Designing an antibody Fv against peroxisome biogenesis protein 19-2

Target, peroxisome biogenesis protein 19-2 from flowering plants (Mesangiospermae), possibly a single domain: MESLVETMFQQLLSKEILHEPMKEIELKYPQWLEAHKDGLNQEDYDRYSHQYELIKNLNEVYEQDPDNFPKIVDLMQKMQECGQPPSDIVRELAPDLDFSNLGLL

Starting Fv: VH: EVQLVQSGAEVKKPGESLRISCKGSGYSFTFSTTEWVRQMPGKGLEWMGDIDLSDSKITYSPSFQGHVTISADKSISTAYLQWSSLKASDTAMYYCARVQLRGGVLFAYWGQGTLVTVSS VL: DIVMTQTPLSLPVTPGEPASISCKSSQSLLLDLFDIQVLTWYLQKPGQSPQLLIYWASKLASGVPDRFSGSGSGTDFTLKISRVEAEDVGVYYCQNLHEYPLTFGQGTKLEIK

Modelled complex:
């Protein structure tokens, strides 16, 4: 039996709500990394690079297996563990999206 | 700003029918549920049931199943609670509430309450 | 049905002192997939509708003073007020949002002695 809160999260994390903003972030992330790599220490560069890989994986799930809700949640939690994405990318494309406010951590 | 406005107080006799309403405004009603909550005089809160306005799915508390009817009119953002035959034990304050998840944050909004008095 | 049991049912407090309210559920309120405790707390001030204080056991709702805090997991939950003020008077309810029916605790009446 579906729970009220699980249904609310399924709507929040649906392809319909998140796929387009996440695609825009995916498209801009490599350019951002290239432009900022000389100013990032190795730890931050690795963190952002890992998060970029997770975003690519998430978008692949939305394209190929959008009903795989456990996988989507797993990827979102891993992205939150990487910290905030670059604020200048997120603020421009998805100003209302905040990984810390998704309630997964 | 989100508001839930309930219909006014009712004084009824046993056996009469009644429908009370809860009208929402201010934020999208599409991705939320409307909860009905009873509070008998001097008592605590009791969850009665809810309705999801996006698909009209209704869930009742077992204690209220068959005793009340929950419904809605999405075109005017209004949920209803209805009795076909009131009893004196239905005397209570009835609240509607709207529970909504946005960006991982939970919002709960409450109507002002509708006092229903059922007496001979 | 998940039974929510609050203690105490009546809580007289001297202003400026801390207060603590327990809520125990008959089943775990952990929503495994999201790793959240699906438990809310409300305050009903005298003559008013209830208002949300805490969601997911520990997250403060918007506009709620930081003297309020929530904690707990599984079946044991606690609401704390670090220093009680006169405006905190009312009845506190926990509610299960994990599984239908969405049951409330019995309520805890906080009053100034």
């Amino acid at each position: 039996m579906e729970s009220l809160v699980e249904t609310m999260f399924q709507q929040l994390l649906s392809k319909e709500i998140l796929h387009e903003p996440m695609k825009e972030i995916e498209l801009k992330y490599p350019q951002w990394l290239e432009a900022h790599k000389d100013g990032l220490n190795q730890e931050d560069y690795d963190r952002y690079s890992h998060q970029y890989e997770l975003i690519k994986n998430l978008n692949e799930v939305y394209e190929q297996d959008p009903d795989n809700f456990p996988k989507i949640v797993d990827l979102m939690q891993k992205m939150q563990e990487c910290g905030q994405p670059p604020s200048d990318i997120v603020r421009e494309l998805a100003p209302d999206l905040d990984f810390s406010n998704l309630g997964l951590l | 700003e989100v508001q839930l406005v309930q219909s006014g107080a009712e004084v009824k006799k046993p056996g009469e029918s009644l429908r009370i309403s809860c009208k929402g405004s201010g934020y999208s009603f599409t991705f939320s549920t409307t909860e009905w909550v009873r509070q008998m005089p001097g008592k605590g809160l009791e969850w009665m049931g809810d309705i999801d306005l996006s698909d009209s799915k209704i869930t009742y508390s077992p204690s209220f199943q068959g005793h009340v009817t929950i419904s809605a009119d999405k075109s005017i953002s209004t949920a209803y609670l209805q009795w076909s035959s009131l009893k004196a034990s239905d005397t209570a304050m009835y609240y509607c509430a709207r529970v909504q998840l946005r960006g991982g944050v939970l919002f709960a909004y409450w109507g002002q309450g509708t006092l229903v008095t059922v007496s001979s | 049905d998940i039974v929510m049991t609050q203690t105490p049912l009546s809580l007289p407090v001297t202003p400026g002192e801390p207060a603590s309210i327990s809520c125990k559920s008959s089943q775990s309120l952990l929503l495994d997939l999201f790793d959240i405790q699906v438990l809310t707390w409300y305050l009903q001030k005298p003559g008013q509708s209830p208002q949300l204080l805490i969601y997911w056991a520990s997250k403060l709702a918007s506009g709620v003073p930081d003297r309020f805090s929530g904690s707990g997991s599984g079946t044991d939950f606690t609401l704390k007020i670090s220093r009680v003020e006169a405006e905190d008077v009312g009845v506190y309810y926990c509610q299960n949002l994990h599984e239908y029916p969405l049951t409330f605790g019995q309520g805890t009446k906080l009053e100034i002695k």

The site centred on the target's N-terminal helix, where L4, V5, M8 and F9 formed a hydrophobic face. In the starting design, VH T33 and VL Y100 lay against target L4, and VL L31, V38 and W56 surrounded target V5. VH V99 and L101 covered target M8, while VH L101 and VL F34 and I36 met target F9. VL L33 and F34 also reached a second helical patch, made up of target F69, P70 and V73.

Residues are numbered sequentially along each chain, not by an antibody scheme. The structures and the effect of every mutation were computed, not measured. Each mutant was built on and compared with the baseline, meaning the best design up to that point.

1. VH E35Q with VH G103D was predicted to be neutral, and the baseline stayed. Glutamate and glutamine at VH 35 both only grazed target L4. The new aspartate in CDR-H3 rested against target N101 and formed a main-chain hydrogen bond with target L102, where glycine had made only glancing contact. Meanwhile VL F34 lost its contact with target E6, so gains and losses may have cancelled.

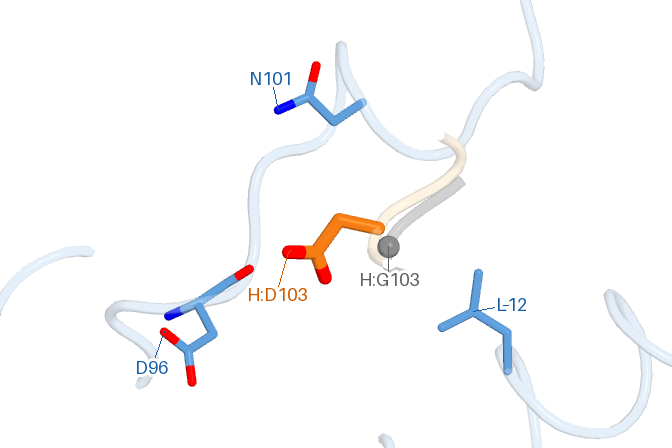
VH G103D beside target L12, D96 and N101, with the old residue in gray, the new in orange and the target in blue. These views use one predicted model apiece and draw its polar contacts as dashes; a bond that most other predictions lack is treated as absent in the text.

2. VH G103V with VL L31W ranked worse and was dropped. The leucine in CDR-L1 had lain against target V5 and E6, and the glycine had skirted target L12, N101 and L102. The mutant could not be placed reliably on the target. Both mutations added bulk, so crowding was plausible, but neither could be blamed alone.

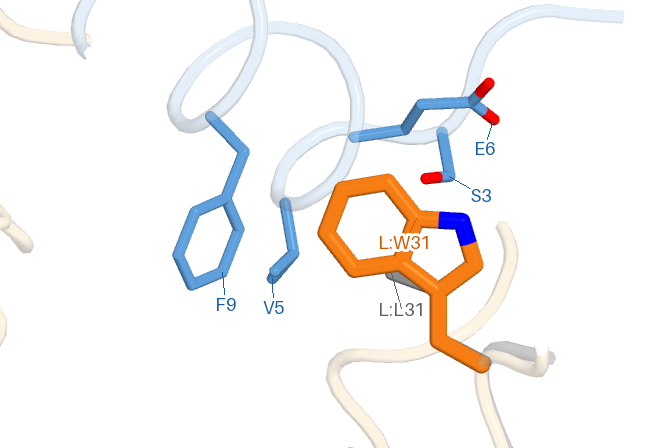
VL L31W, overlaid on the earlier design's pose, with target S3, V5, E6 and F9.

3. VH V105T left predicted binding unchanged and was not kept. This CDR-H3 valine had only brushed target N101, and the similarly sized but polar threonine made no consistent contact. Although VL F34 lost its packing against target F69, the result suggested that VH 105 contributed little.

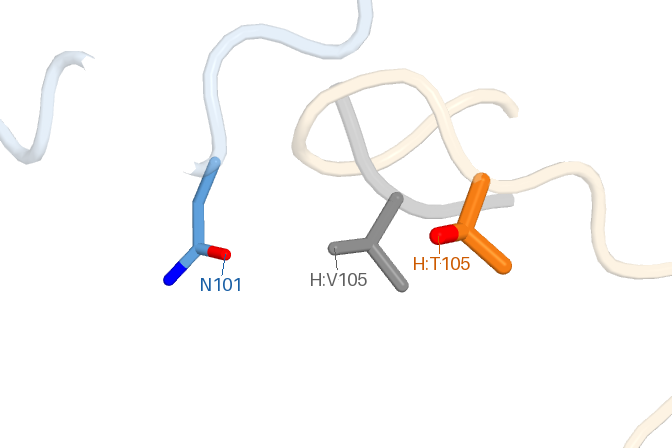
VH V105T near target N101.

4. VH V99I with VL V38A ranked level with the baseline, which was retained. Isoleucine covered target M8 as valine had, whereas the shorter alanine scarcely reached target V5. Elsewhere, VH D52, VH L106 and VL L102 gained contacts with target Q11, M8 and L4, respectively, while VL L31, F34 and Y100 lost theirs with target E6, L104 and L4. The interface seemed to rearrange without net benefit.

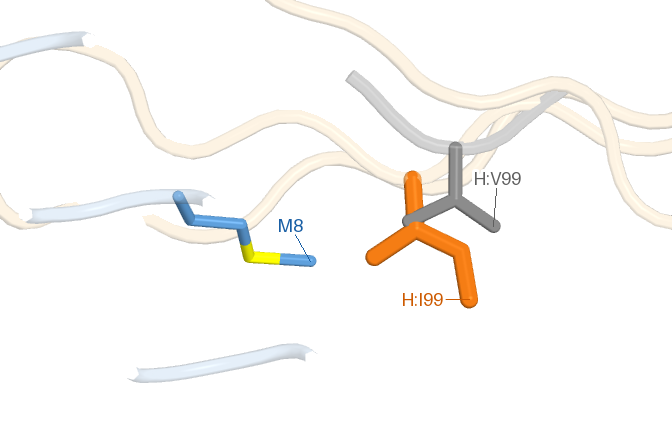
VH V99I beside target M8.

5. VH F31L with VL I36W was predicted to be strongly deleterious and was discarded. VH F31 had been marginal, just touching target Q11, but VL I36 had sat directly against target F9. No dependable model of the mutant complex emerged. A large indole may not have fitted beside target F9, although the two mutations were not tested separately.

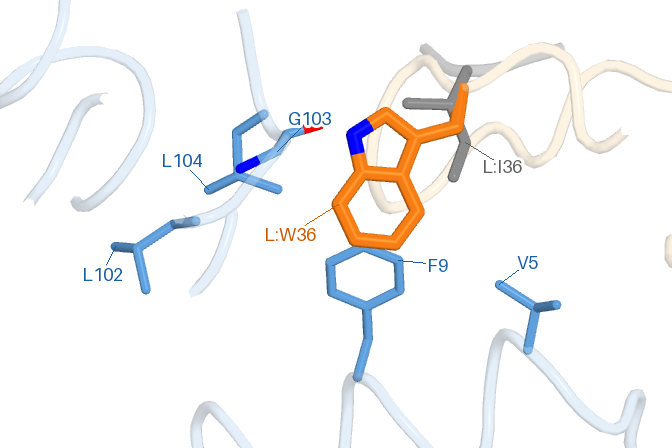
VL I36W, superimposed on the earlier design's pose, with target V5, F9, L102, G103 and L104.

6. VH D55N with VL F34L improved predicted binding, and this mutant became the baseline. VH 55, in CDR-H2, had no stable target contact before or after. In CDR-L1, phenylalanine had spanned target E6, F9, F69, V73 and L104, whereas leucine kept only target F9 and V73. The contacts therefore did not explain the gain. A smaller aliphatic side chain may have fitted more easily between the helices, or removing a negative charge may have helped against an acidic target.

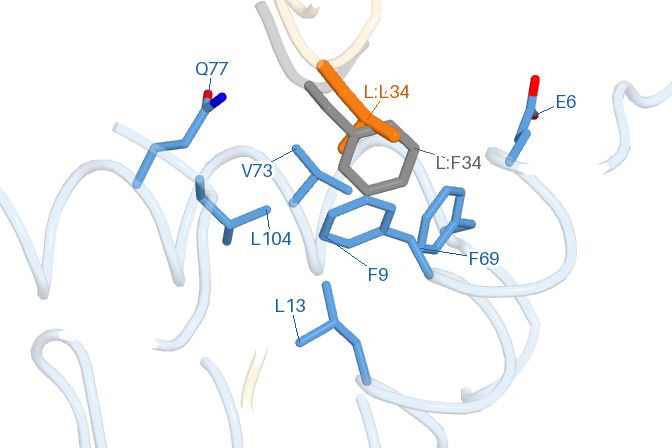
VL F34L among target E6, F9, F69, V73 and L104.

7. VH G104R with VL Y100Q reduced predicted binding, so neither was carried forward. Arginine preserved the glycine's main-chain hydrogen bond to target N101, added packing against target N101 and L104, and hydrogen-bonded to the latter's backbone. Glutamine, however, hardly reached target L4, which the tyrosine had covered. VH T33 also lost target L4, and VH V105 lost target N101. Uncovering a hydrophobic helix residue may have cost more than the new loop contacts returned.

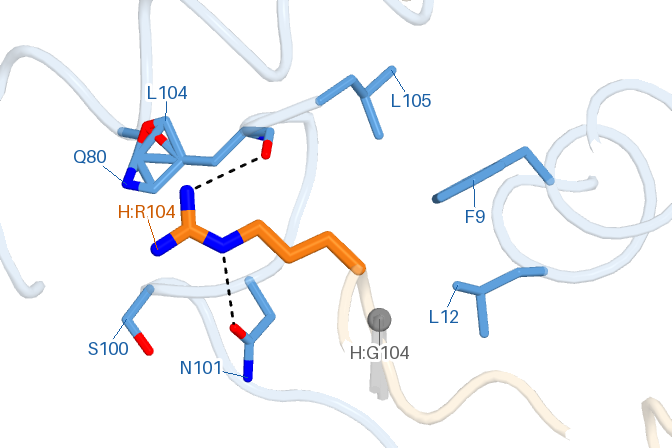
VH G104R with target F9, L12, N101 and L104.

8. VL E99Y was predicted to be beneficial and entered the baseline. The CDR-L3 glutamate had made no lasting contact, but tyrosine lay along target M1, E2 and S3. Around it, VH K57 gained a salt bridge to target E2, and VL H98 gained a hydrogen bond to target S3 and a main-chain one to target L4, though VL W56 lost contact with target F9. Here the gain belonged to a single mutation. It probably gave the target's N-terminus a broad surface to settle on, while removing a like charge near target E2.

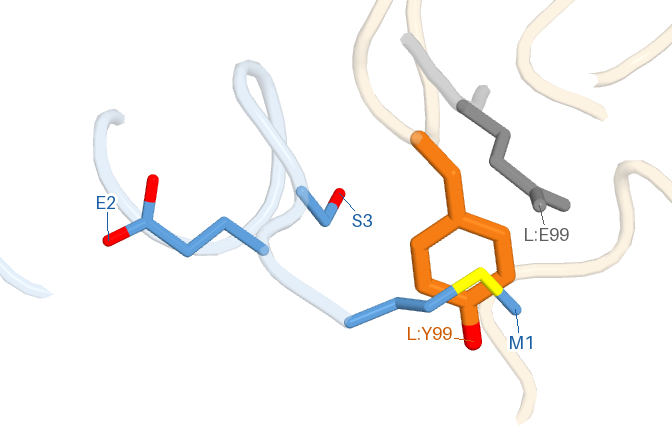
VL E99Y alongside target M1, E2 and S3.

9. VH F31A with VH L101I ranked better, and both were carried forward. In CDR-H1, phenylalanine had rested on target Q11, whereas alanine met target M8 and L12 and hydrogen-bonded to target Q11 through its own backbone. In CDR-H3, isoleucine kept the leucine's contacts with target M8 and F9 and added target V5 and L12. VH T30 also gained target Q11 and L12, and VH T33 gained target M8. Removing the ring may have let CDR-H1 approach the helix, and the β-branched isoleucine may have fitted it better, but their contributions could not be separated.

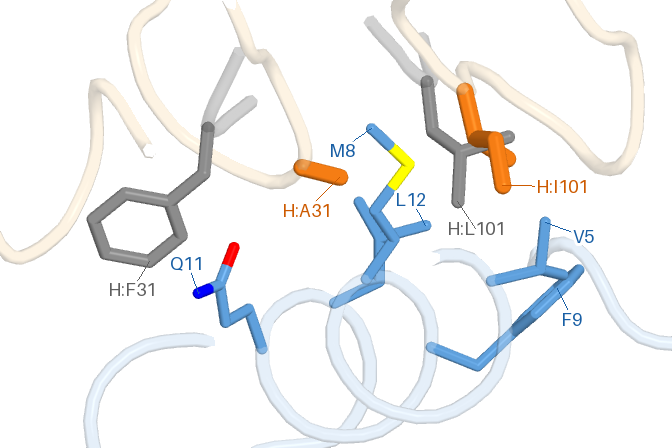
VH L101I and VH F31A with target V5, M8, F9, Q11 and L12.

10. VH E35D was predicted to be neutral and was not adopted. Shortening the acidic side chain removed only a faint contact with target L4. As with the earlier glutamine, a conservative change at this position appeared to matter little.

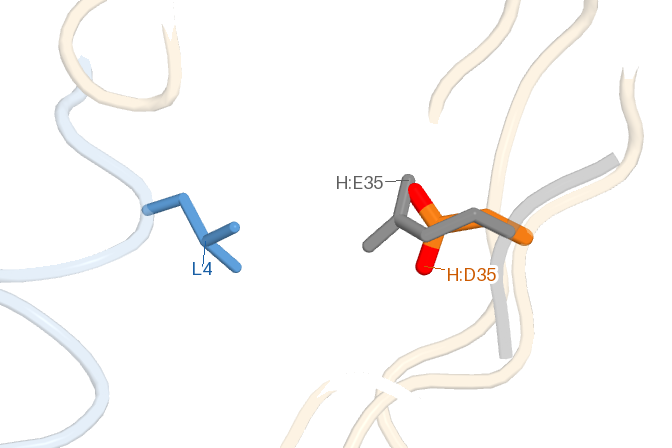
VH E35D near target L4.

11. VL L33Y with VL Y99L left predicted binding about the same, and the baseline stood. Tyrosine at VL 33 retained the packing against target F69, P70 and V73, and added packing on target E6 and hydrogen bonds to target E6 and Q10. Leucine at VL 99 held target M1 and S3 but gave up target E2, and VH T33 lost target M8. One mutation may have offset the other, or both may have been neutral.

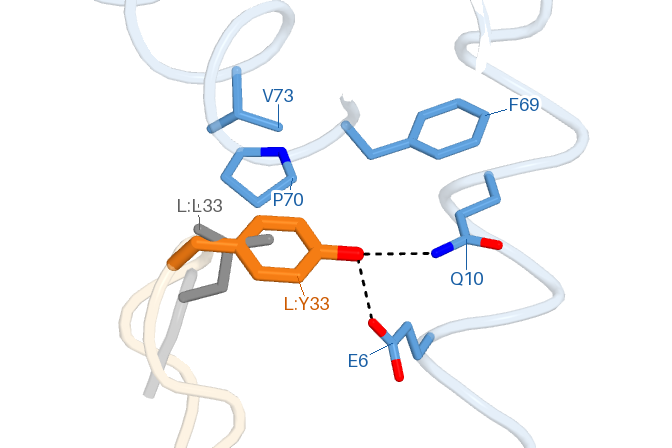
VL L33Y with target E6, Q10, F69, P70 and V73.

12. VH G104Y with VL V38Y ranked far worse and was set aside. The glycine had lain just within reach of target F9, N101 and G103, and the valine had sat against target V5. The mutant's placement was too uncertain for its contacts to be read. One or both rings probably needed more room than these small residues had occupied, which would fit the earlier tolerance of alanine at VL 38.

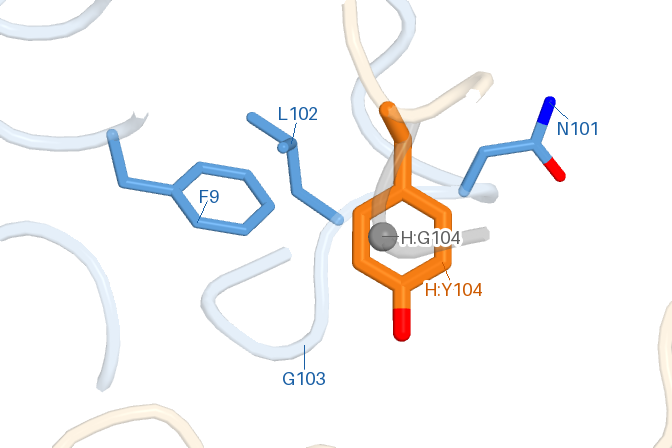
VH G104Y with target F9, N101, L102 and G103.

13. VL L33I made no appreciable difference to predicted binding, so leucine stayed. Both isomers covered target F69, P70 and V73, suggesting that this patch accepted more than one hydrophobic shape. A new main-chain hydrogen bond between VH G103 and target S100 brought no evident advantage.

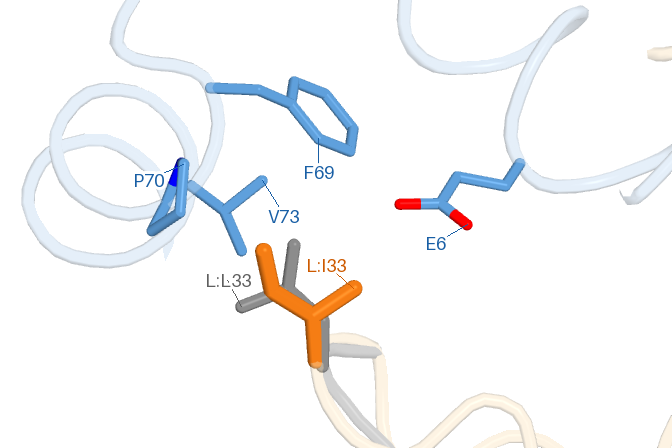
VL L33I beside target E6, F69, P70 and V73.

14. VL L102F was predicted to be deleterious and was rejected. Phenylalanine still contacted target L4, as the CDR-L3 leucine had. However, VL H98 lost its main-chain hydrogen bond to target L4, VL Y99 lost target S3, and VL L31 lost target V5. The larger ring probably nudged the start of the helix away from these partners.

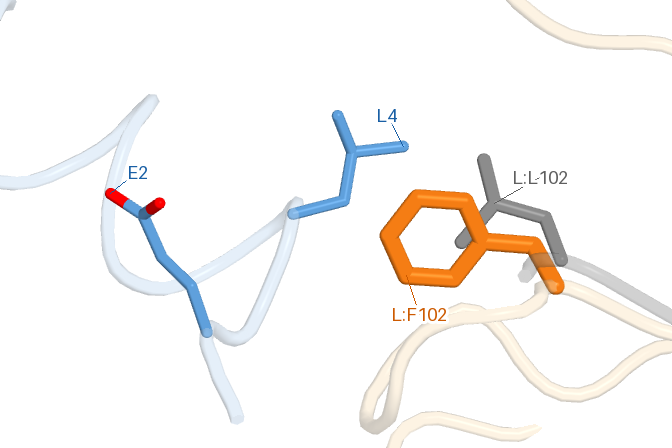
VL L102F next to target E2 and L4.

15. VL Q27V ranked about the same as the baseline and was not kept. Glutamine and valine at this CDR-L1 position each only grazed target M1, so the position was probably too peripheral for polarity to matter.

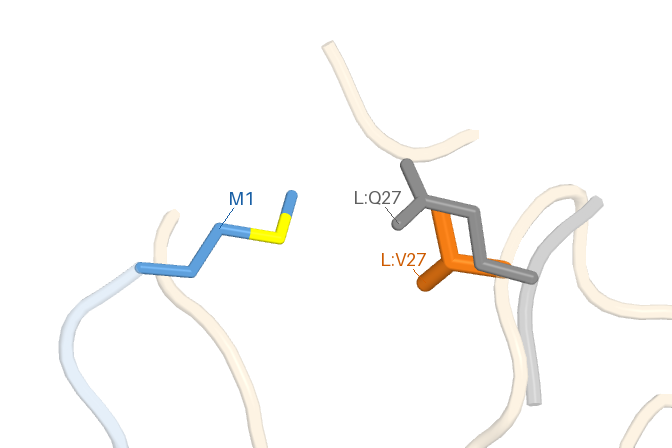
VL Q27V near target M1.

The best design overall was mutant 9, which carried VH F31A, D55N and L101I together with VL F34L and E99Y. It ranked far better than the starting design, and its interface was predicted with moderate confidence.

Final Fv: VH: EVQLVQSGAEVKKPGESLRISCKGSGYSFTASTTEWVRQMPGKGLEWMGDIDLSNSKITYSPSFQGHVTISADKSISTAYLQWSSLKASDTAMYYCARVQIRGGVLFAYWGQGTLVTVSS VL: DIVMTQTPLSLPVTPGEPASISCKSSQSLLLDLLDIQVLTWYLQKPGQSPQLLIYWASKLASGVPDRFSGSGSGTDFTLKISRVEAEDVGVYYCQNLHYYPLTFGQGTKLEIK

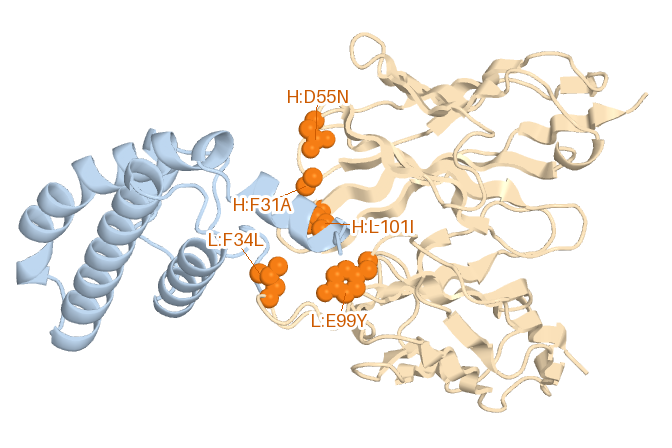
The whole final complex, with the target in pale blue, the Fv in pale orange and the side chains that differ from the start as orange spheres.

The predictions favored a close, largely aliphatic fit around the hydrophobic face of the target's N-terminal helix. VH V99 and I101 and VL L31, L34, I36, V38 and L102 supplied it, alongside the rings of VL W56 and Y100. Small residues at VH 30, 31 and 33 lay against target M8, Q11 and L12, and VH D52 hydrogen-bonded to target Q11. At the target's N-terminus, the preferred arrangement was tyrosine rather than glutamate at VL 99, with hydrogen bonds from VL H98 and Y100 and a positive charge, VH K57, opposite target E2. The patch around target F69 accepted leucine, isoleucine or, in a double mutant, tyrosine at VL 33.

The predictions mainly disfavored added bulk close to the helix. This was clearest for phenylalanine at VL 102, and was suggested by double mutants with large aromatics at VL 31, 36 or 38. They also supported keeping VH G104 and VL Y100, although neither was changed alone. Extra hydrogen bonds to the target's C-terminal loop never came with improved predicted binding.